User: I have two sequences and want to learn what makes one a better partner for the other. The target is the ribonuclease P protein component from Ignavibacteria, possibly a single domain of it.
Target: MLLKTDNKHKRKLKSKKAIEEIFNSGKVVYSPDKKYRAHYLLHSNTDEFGVKFSVAVSKKAGNAVWRNRVKRLIRETNRLCNKELNDCCLQNKVELKIVFATNKINEKNSRKISLTDTQPPIEEILKRIKSGITSS
Starting binder, 90 residues: NLREILIKLIIYYEEEAINTYYGVDGSIEAMEGMIDEVREMGEEDGDEESTRRSERLLRKIAKMKIKENKRLIKIYKAIVIILKILLAAV

The predicted pose of the binder on its target:
């Protein structure tokens, strides 16, 4: 395979229409602790296989410092843990688009959030999404 | 037995109603976060018109999801009532 790619393999969603499609028609999975969720959509008729993602945290959840920290933690967890899911998508020739989000956590109730708080629930979300693909 | 099956179905639909009720707040929070992500994309590409169209669509989608959840809650509650009447007859 040619590799190219760094920027395209950094896997960021860059389309407003993708966000719309995911919200309208995507599936939703929650972490076991209910603090996080993911909205996701699979496409099999596409030129690009693999995982693409974005992180959505509402401005109502906290100030910019808090929101950026949460986004950074989720992006870091995804970077550390999504290889198996991405490889699964390549093997099955599908494009997987994910929007990660917080669920009912905010600056007031989760002021000091850390990778220890974020990594296990996001890993479980990724594992549950992968299970749905491998049954194809 | 029939009695045990009815009890399990009542519990199932009561849980579905509760889960659907909590899904309303999830749809609002999801909409708000996705609007903010679309706005960030619009700042990067400079296309204000497409950004506003996306925001309107996301709000419309959320409204429809909330309306469907409220309708489902009513249906699940009605099913529970019918099942409880049947259970009393057994």
């Amino acid at each position: 395979m040619l590799l190219k790619t760094d920027n395209k393999h950094k896997r960021k969603l860059k389309s407003k229409k993708a966000i719309e499609e995911i919200f309208n028609s995507g599936k939703v999975v929650y972490s076991p602790d209910k603090k996080y969720r993911a909205h996701y959509l699979l496409h099999s008729n596409t030129d690009e296989f693999g995982v693409k993602f974005s992180v959505a945290v509402s401005k109502k959840a906290g100030n910019a410092v808090w929101r950026n920290r949460v986004k950074r933690l989720i992006r870091e967890t995804n970077r550390l843990c999504n290889k198996e899911l991405n490889d699964c998508c390549l093997q099955n020739k599908v494009e997987l688009k994910i929007v990660f989000a917080t669920n009912k956590i905010n600056e007031k109730n989760s002021r000091k959030i850390s990778l220890t708080d974020t990594q296990p629930p996001i890993e479980e979300i990724l594992k549950r999404i992968k299970s749905g693909i491998t049954s194809s | 037995n029939l009695r045990e099956i009815l009890i399990k179905l009542i519990i199932y639909y009561e849980e579905e109603a509760i889960n659907t009720y909590y899904g309303v707040d999830g749809s609002i929070e999801a909409m708000e976060g996705m609007i903010d992500e679309v706005r960030e994309m619009g700042e990067e590409d400079g296309d204000e018109e497409s950004t506003r169209r996306s925001e309107r669509l996301l709000r419309k989608i959320a409204k429809m999801k909330i309306k469907e959840n409220k309708r489902l809650i009513k249906i699940y509650k009605a099913i529970v009532i019918i099942l409880k009447i049947l259970l009393a007859a057994v």
Where do they meet?

Reply: On a strongly basic surface with a greasy centre. The target offers Lys16, Lys59, Lys60, Lys71, Lys104 and Arg37 around Ile19, Phe23, His39, Ala56 and Val99. The binder's long first helix covers most of this, and its second helix lies along target Glu20, Phe23 and Asn24. Everything said here about binding is a computed prediction; none of it has been measured in a laboratory.

User: Take four substitutions together: glycine 26 to aspartate, serine 27 to arginine, glutamate 29 to glutamine, all in helix 1, and lysine 65 to leucine in helix 2. Gly26 and Ser27 only graze target Arg37 and Phe23. Glu29 rests on Asn103 and hydrogen-bonds to the backbone of Lys104; Lys65 does the same with Phe23, touching it and bonding to its backbone. Would you expect the set to help the binder engage the target?

Reply: No, predicted engagement seems unaffected, so the starting design remains the current lead. Gln29 and Leu65 both lose their hydrogen bonds, though Leu65 still covers Phe23. Asp26 and Arg27 make only slight contact. The contacts don't show why these losses carry no predicted cost.

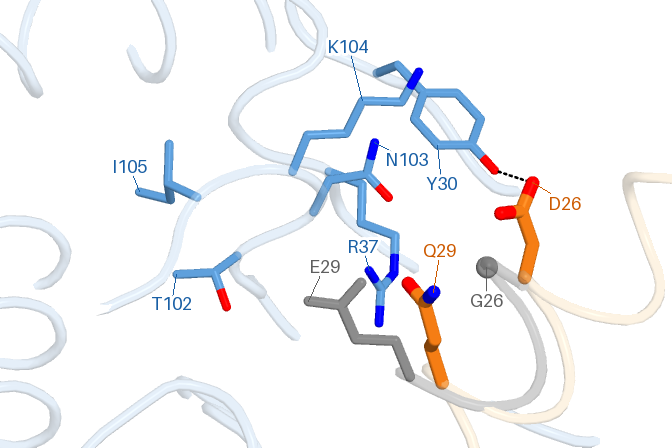
Close-up of glutamate 29 to glutamine and glycine 26 to aspartate, old side chains gray, new ones orange and target residues blue, including Tyr30, Arg37, Asn103 and Lys104. These views use one predicted model apiece and draw its polar contacts as dashes; some don't hold up in repeat predictions, and the text doesn't count them.

User: Next round: alanine 17 to valine and methionine 31 to serine in helix 1, leucine 57 to arginine and lysine 65 to leucine in helix 2. Ala17 has no steady target contact, Met31 and Lys65 sit on Phe23, and Leu57 lies against Glu20. If adopted, would these be worth keeping for predicted binding?

Reply: Not especially; predicted binding barely changes, and the lead stays. Ser31 and Leu65 still touch Phe23, Arg57 still lies against Glu20, and Val17 reaches nothing. Phe23 probably stays covered because several binder residues share it.

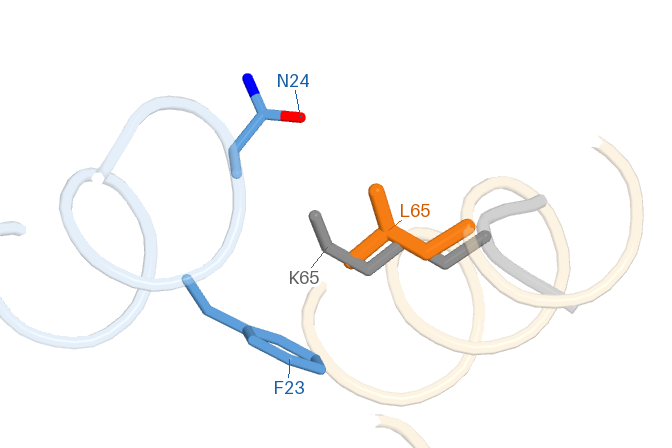
Close-up of lysine 65 to leucine, with target Phe23 and Asn24.

User: Please excuse the basic question, but what is serine 27 to aspartate, alone, predicted to do to affinity? Ser27 sits in helix 1 and merely brushes Phe23.

Reply: It raises it, by a plain margin, and this variant becomes the current lead. Asp27 forms a salt bridge with target Arg37, an opposite-charge pairing that likely explains the gain. Nearby, the backbone of Gly26 now hydrogen-bonds to Arg37, Glu29 bonds to Thr102, and Ala30 shifts from Phe23 to His39.

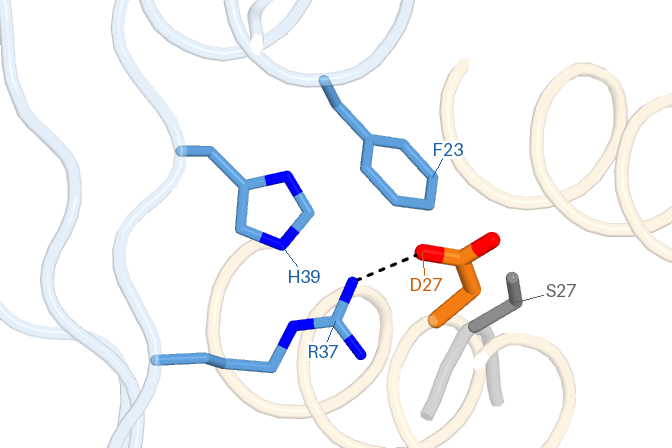
Close-up of serine 27 to aspartate, with target Phe23, Arg37 and His39.

User: Now glutamate 68 to arginine, in helix 2, where Glu68 has no steady target contact. Is the variant predicted to hold onto the target as well as before?

Reply: Yes, just as well, by prediction, and the lead is unchanged. Arg68 finds no steady contact either, so the position probably lies outside the interface.

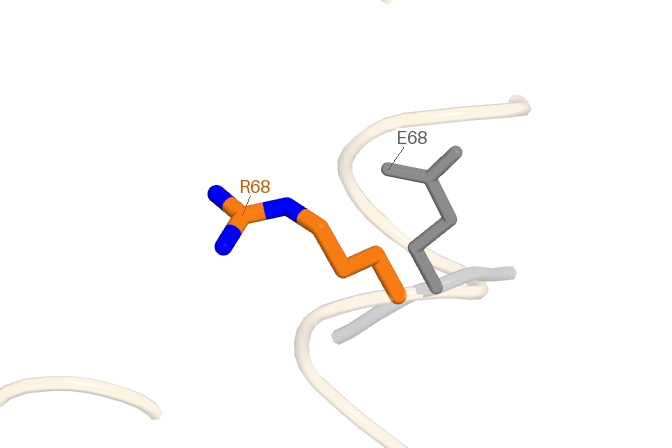
Close-up of glutamate 68 to arginine, with no target residue close enough to be drawn.

User: Would you expect methionine 31 to serine, by itself, to help? Met31 rests on Phe23 from helix 1.

Reply: No, predicted engagement stays about the same, and so does the lead. Ser31 keeps touching Phe23, while Leu58 gains contact with Ile19. The long greasy side chain seems dispensable here.

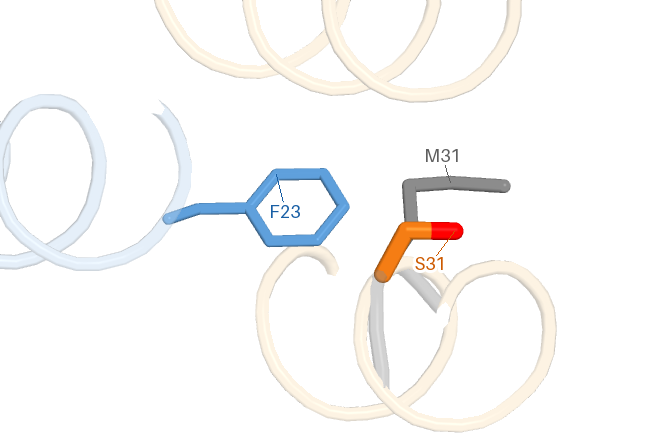
Close-up of methionine 31 to serine, with target Phe23.

User: Consider glycine 26 to serine, aspartate 27 to serine and glutamate 37 to alanine in helix 1, with threonine 51 to asparagine in helix 2. Gly26 and Asp27 hold Arg37. Glu37 hydrogen-bonds to Ser54, pairs with Lys71 and touches Ile19; Thr51 bonds to Lys16. Would the set be worth keeping for predicted binding?

Reply: No, predicted binding declines plainly, and the lead stands. Ser26 and Ser27 make only light contacts, Ala37 just grazes Ala56, and Asn51 keeps its bond to Lys16. Removing two acids from a basic site is a likely cause, but the set cannot say which loss matters.

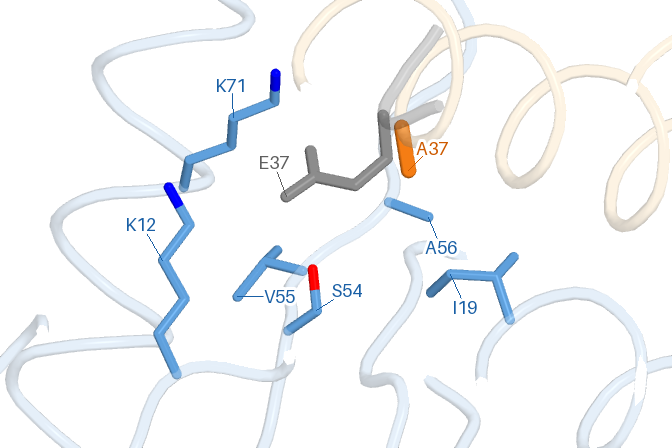
Close-up of glutamate 37 to alanine, with target Ile19, Ser54, Ala56 and Lys71.

User: What would arginine 3 to lysine, aspartate 27 to asparagine, glutamate 32 to glutamine and alanine 62 to leucine do to predicted affinity? The first three are in helix 1, the last in helix 2. Arg3 touches nothing steadily, Asp27 pairs with Arg37, Glu32 pairs with Lys60 and bonds to Ser58, and Ala62 covers Phe23.

Reply: Together they leave it about where it was, as predicted, so the lead stays. Asn27 still hydrogen-bonds to Arg37 and also meets Phe23. Gln32 keeps Ser58 and its contact with Lys60 but loses the salt bridge. Leu62 stays on Phe23, and Lys3 remains uninvolved. The surviving polar contacts may make up for the lost charge.

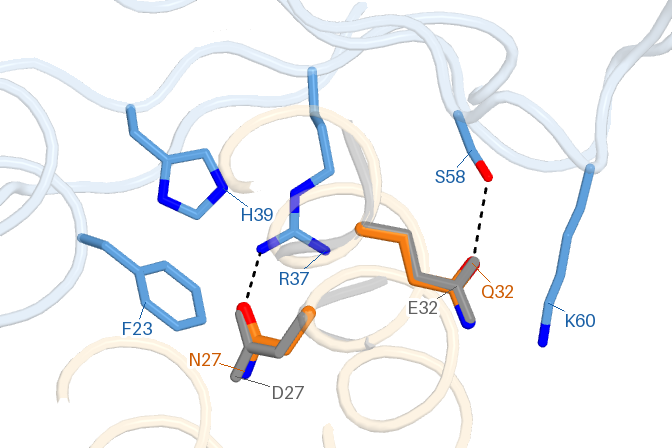
Close-up of glutamate 32 to glutamine and aspartate 27 to asparagine, with target Phe23, Arg37, Ser58 and Lys60.

User: Then glycine 26 to serine, methionine 34 to phenylalanine and glutamate 40 to glutamine in helix 1, plus alanine 62 to leucine in helix 2. Gly26's backbone bonds to Arg37, Met34 fills the space among Ile19, Phe23, His39 and Val99, Glu40 pairs with Lys71, and Ala62 meets Phe23. Does this variant hold on as well, by prediction?

Reply: Yes, just as well on the predictions, though no better, so the lead is kept. Phe34 holds all of Met34's contacts and adds Ile22 and Ala56, and Ser26 bonds to Asn103. Against that, Gln40 only skims Lys71, and Glu37 loses its salt bridge there. Greasy gains may be offsetting polar losses.

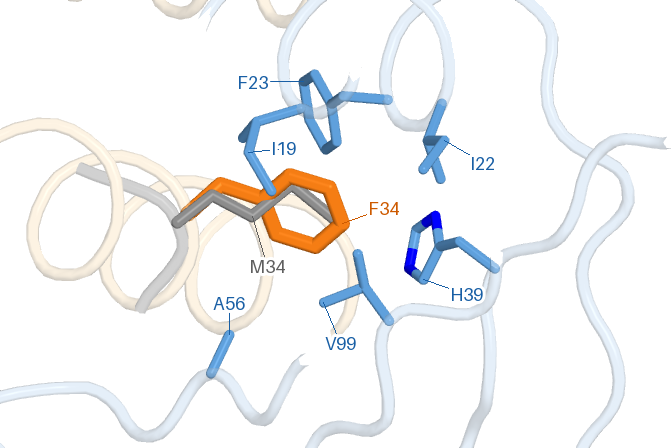
Close-up of methionine 34 to phenylalanine, with target Ile19, Ile22, Phe23, His39, Ala56 and Val99.

User: Would you expect aspartate 25 to serine to help? Asp25, in helix 1, makes slight contact with Lys104.

Reply: No, predicted engagement seems unaffected, and the lead holds. Ser25 hydrogen-bonds to Lys104, so one polar contact probably stands in for another.

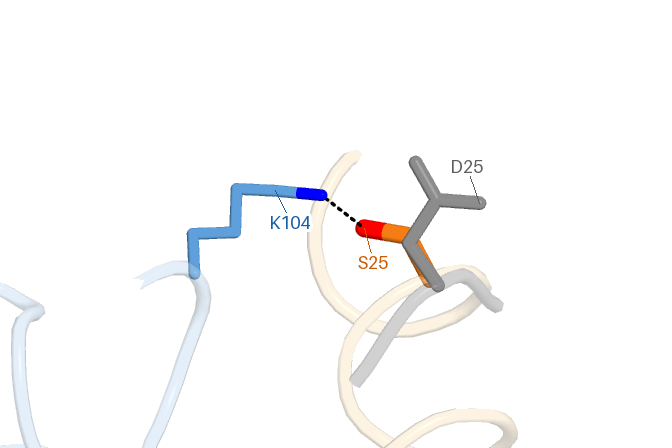
Close-up of aspartate 25 to serine, with target Lys104.

User: Four in helix 1: tyrosine 22 to isoleucine, glycine 33 to phenylalanine, valine 38 to threonine and methionine 41 to serine. Tyr22 lightly meets Tyr30, and Gly33 lies close to Ala56, Val57 and Ser58. Val38 covers Lys16 and Ile19, as does Met41, which also reaches Lys14 and Ser15. Worth keeping for predicted binding?

Reply: No, predicted binding falls by a large margin, and the lead stays. The model cannot place this variant on the target with any confidence, so there are no new contacts to read. Bulk at Gly33 and lost greasy surface at 38 and 41 are both plausible causes, not separable here.

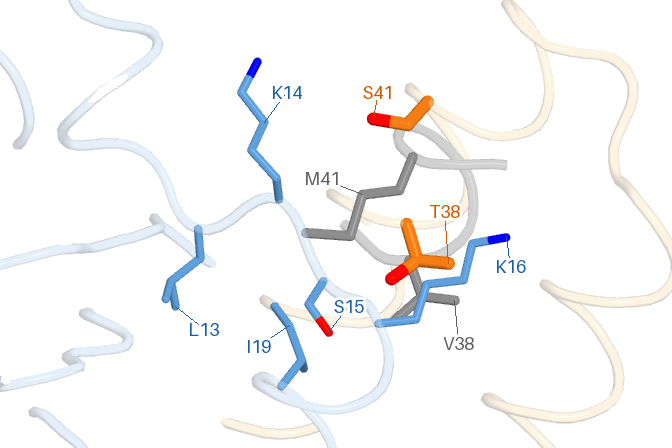
Close-up of methionine 41 to serine and valine 38 to threonine, the variant laid onto the earlier design's pose, with target Lys14, Ser15, Lys16 and Ile19.

User: What is predicted for affinity with aspartate 27 to phenylalanine and glutamate 37 to histidine in helix 1, and serine 50 to arginine and alanine 62 to threonine in helix 2? Asp27 pairs with Arg37, Glu37 with Lys71 and Ser54, Ser50 bonds to Lys16, and Ala62 covers Phe23.

Reply: The set reduces it plainly, by prediction, and the lead remains. Phe27 and Thr62 only skim Phe23. His37 keeps Ser54 but loses Lys71, while Arg50 gains a salt bridge with Glu20. Losing acidic partners for Arg37 and Lys71 probably contributes, though the four aren't separated.

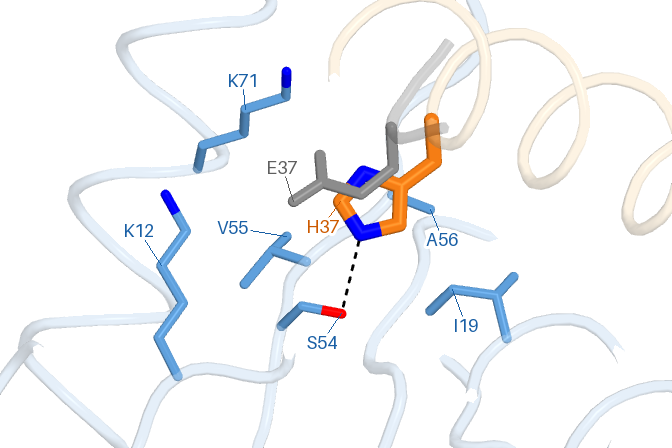
Close-up of glutamate 37 to histidine, with target Ile19, Ser54, Ala56 and Lys71.

User: Next: glycine 23 to asparagine, valine 24 to isoleucine and methionine 31 to serine in helix 1, with alanine 62 to leucine in helix 2. Gly23 scarcely meets Tyr30 and Arg37, Val24 has no steady contact, and Met31 and Ala62 both sit on Phe23. Does the variant hold on as well, by prediction?

Reply: Yes, and plainly better by prediction, so all four carry forward in a new current lead. Asn23 hydrogen-bonds to Tyr30 and Arg37; Ile24 still touches nothing steadily, and Ser31 and Leu62 stay on Phe23. Serine 31 alone made little difference earlier, so Asn23's new polar contacts are a likely source, though not an isolated one.

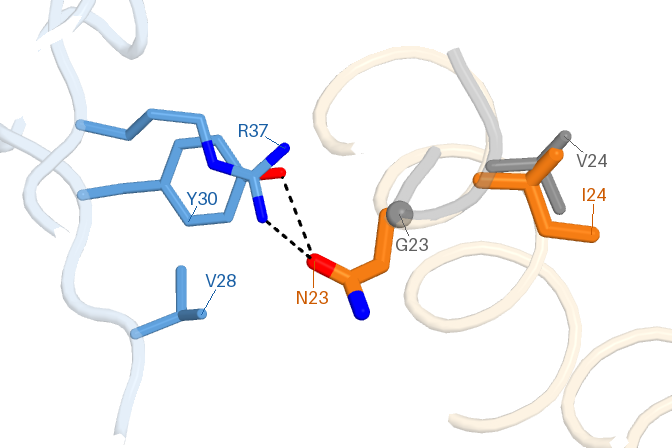
Close-up of glycine 23 to asparagine and valine 24 to isoleucine, with target Val28, Tyr30 and Arg37.

User: Would asparagine 23 to tyrosine and glycine 33 to tryptophan in helix 1, with serine 50 to leucine and isoleucine 61 to tyrosine in helix 2, be expected to help? Asn23 bonds to Tyr30 and Arg37, Gly33 makes light contacts, Ser50 bonds to Lys16, and Ile61 covers Phe23 and Asn24.

Reply: No, the set should hinder engagement badly, on the predictions, and the lead stands. Trp33 touches much more, from Arg37 and Ala56 to Asn103, and Tyr61 adds Glu20. But Tyr23 has no steady contact, Leu50 swaps its hydrogen bond for simple contact with Lys16, and Tyr22 loses Tyr30 and Lys34. Bulk at position 33 may disturb the fit; more contact is not always better.

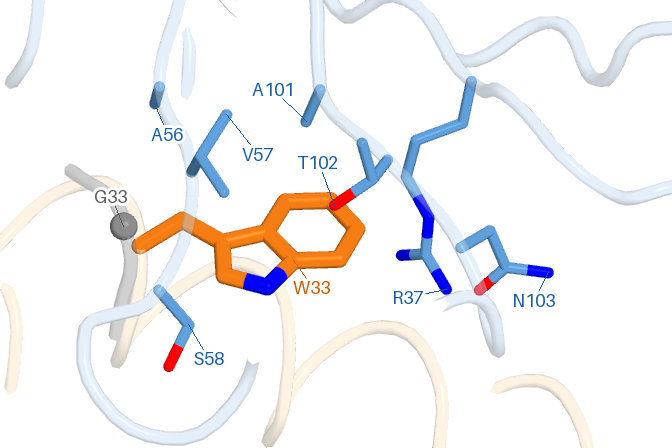
Close-up of glycine 33 to tryptophan, with target Arg37, Ala56, Ser58, Ala101, Thr102 and Asn103.

User: If alanine 30 to leucine were adopted alone, would it be worth keeping for predicted binding? Ala30, in helix 1, rests on His39.

Reply: No, predicted binding declines plainly, and the lead is unchanged. Leu30 reaches both Phe23 and His39, but Met34 loses His39. The larger side chain probably crowds a spot that suits a small one.

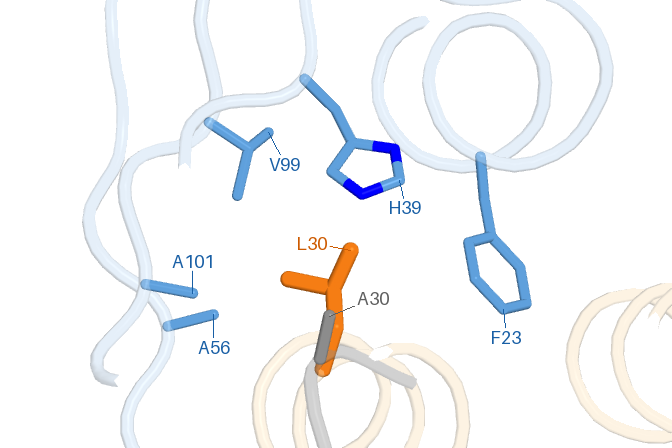
Close-up of alanine 30 to leucine, with target Phe23, His39, Ala56, Val99 and Ala101.

User: And what is lysine 65 to arginine, in helix 2, predicted to do to affinity? Lys65 touches Phe23 and hydrogen-bonds to its backbone.

Reply: It leaves it about the same, by prediction, so the lead stays. Arg65 keeps both contacts, which likely accounts for the tie, though it brings a like charge near Arg37.

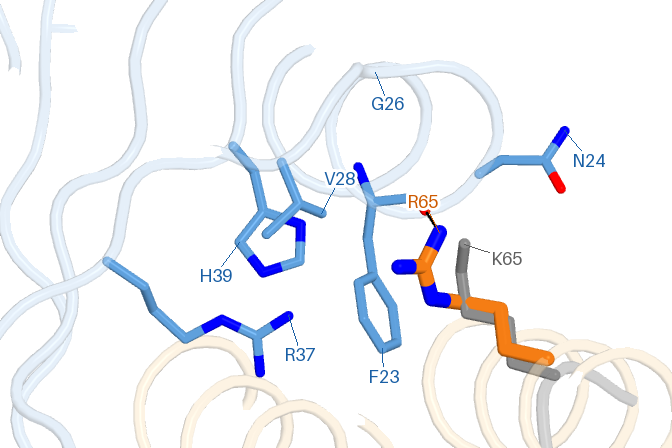
Close-up of lysine 65 to arginine, with target Phe23, Asn24, Arg37 and His39.

User: Now glutamate 29 to aspartate, serine 31 to valine, methionine 34 to valine and valine 38 to tyrosine, all in helix 1. Glu29 holds Thr102, Asn103 and the backbone of Lys104; Ser31 sits on Phe23; Met34 covers Ile19, Phe23, His39 and Val99; Val38 covers Lys16 and Ile19. Does the variant hold on as well, by prediction?

Reply: No, it is predicted to hold on plainly less well, and the lead is kept. Asp29 switches to a salt bridge with Lys60, and Val34 loses His39 and Val99. Val31 and Tyr38 keep their predecessors' contacts, but Tyr22 loses Tyr30 and Lys34. Shorter side chains at 29 and 34 may simply reach less, though the set doesn't isolate them.

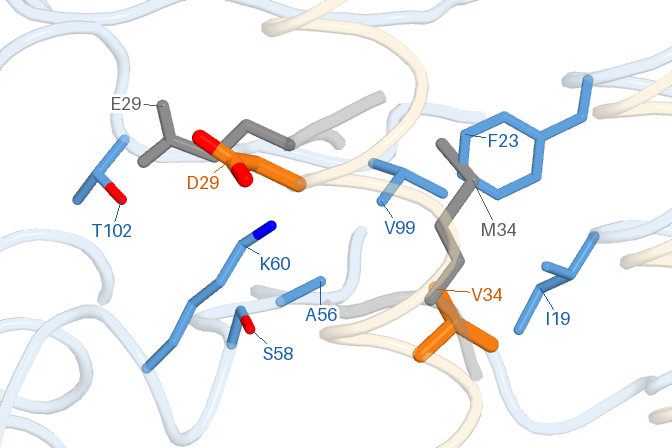
Close-up of methionine 34 to valine and glutamate 29 to aspartate, with target Ile19, Phe23, Lys60, Val99 and Thr102.

User: So which design is best overall?

Reply: The current lead, predicted to bind better than the start. It carries Asn23, Ile24, Asp27, Ser31 and Leu62.
Final binder: NLREILIKLIIYYEEEAINTYYNIDGDIEASEGMIDEVREMGEEDGDEESTRRSERLLRKILKMKIKENKRLIKIYKAIVIILKILLAAV

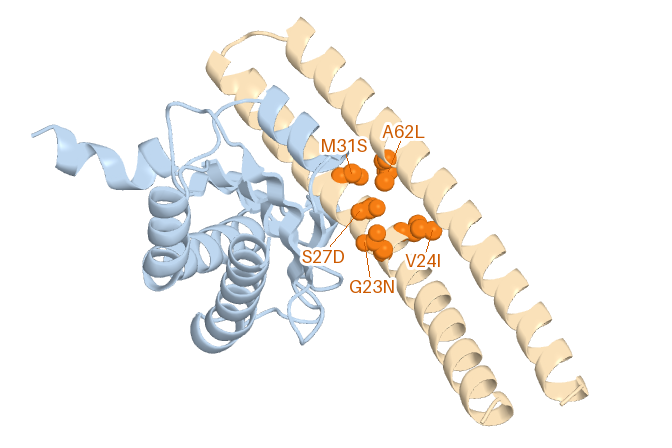
The whole final complex, target pale blue and binder pale orange, with the side chains that differ from the start as orange spheres.

User: What does this target want from a binder, then?

Reply: The predictions favor a first helix that sets acidic and polar side chains against the basic rim. Asp27 facing Arg37 has the clearest support, since it was tested alone; asparagine there was tolerated within a set. Asn23, facing Tyr30 and Arg37, looks useful but arrived in company. Glu37, near Lys71, is worth keeping, as both sets that replaced it declined.

Over the greasy centre, they favor a long nonpolar side chain at 34, where methionine or phenylalanine serves, and probably the existing Val38 and Met41. Position 30 wants to stay small: leucine alone was costly. Glycine is the cautious choice at 33, because both sets with a bulky aromatic there fell sharply, though neither isolates it. Around Phe23 there is more freedom: serine does as well as methionine at 31, and arginine as well as lysine at 65.

What to avoid, then, is stripping acids from the basic rim, or adding bulk where the helix runs close, just to gain contacts.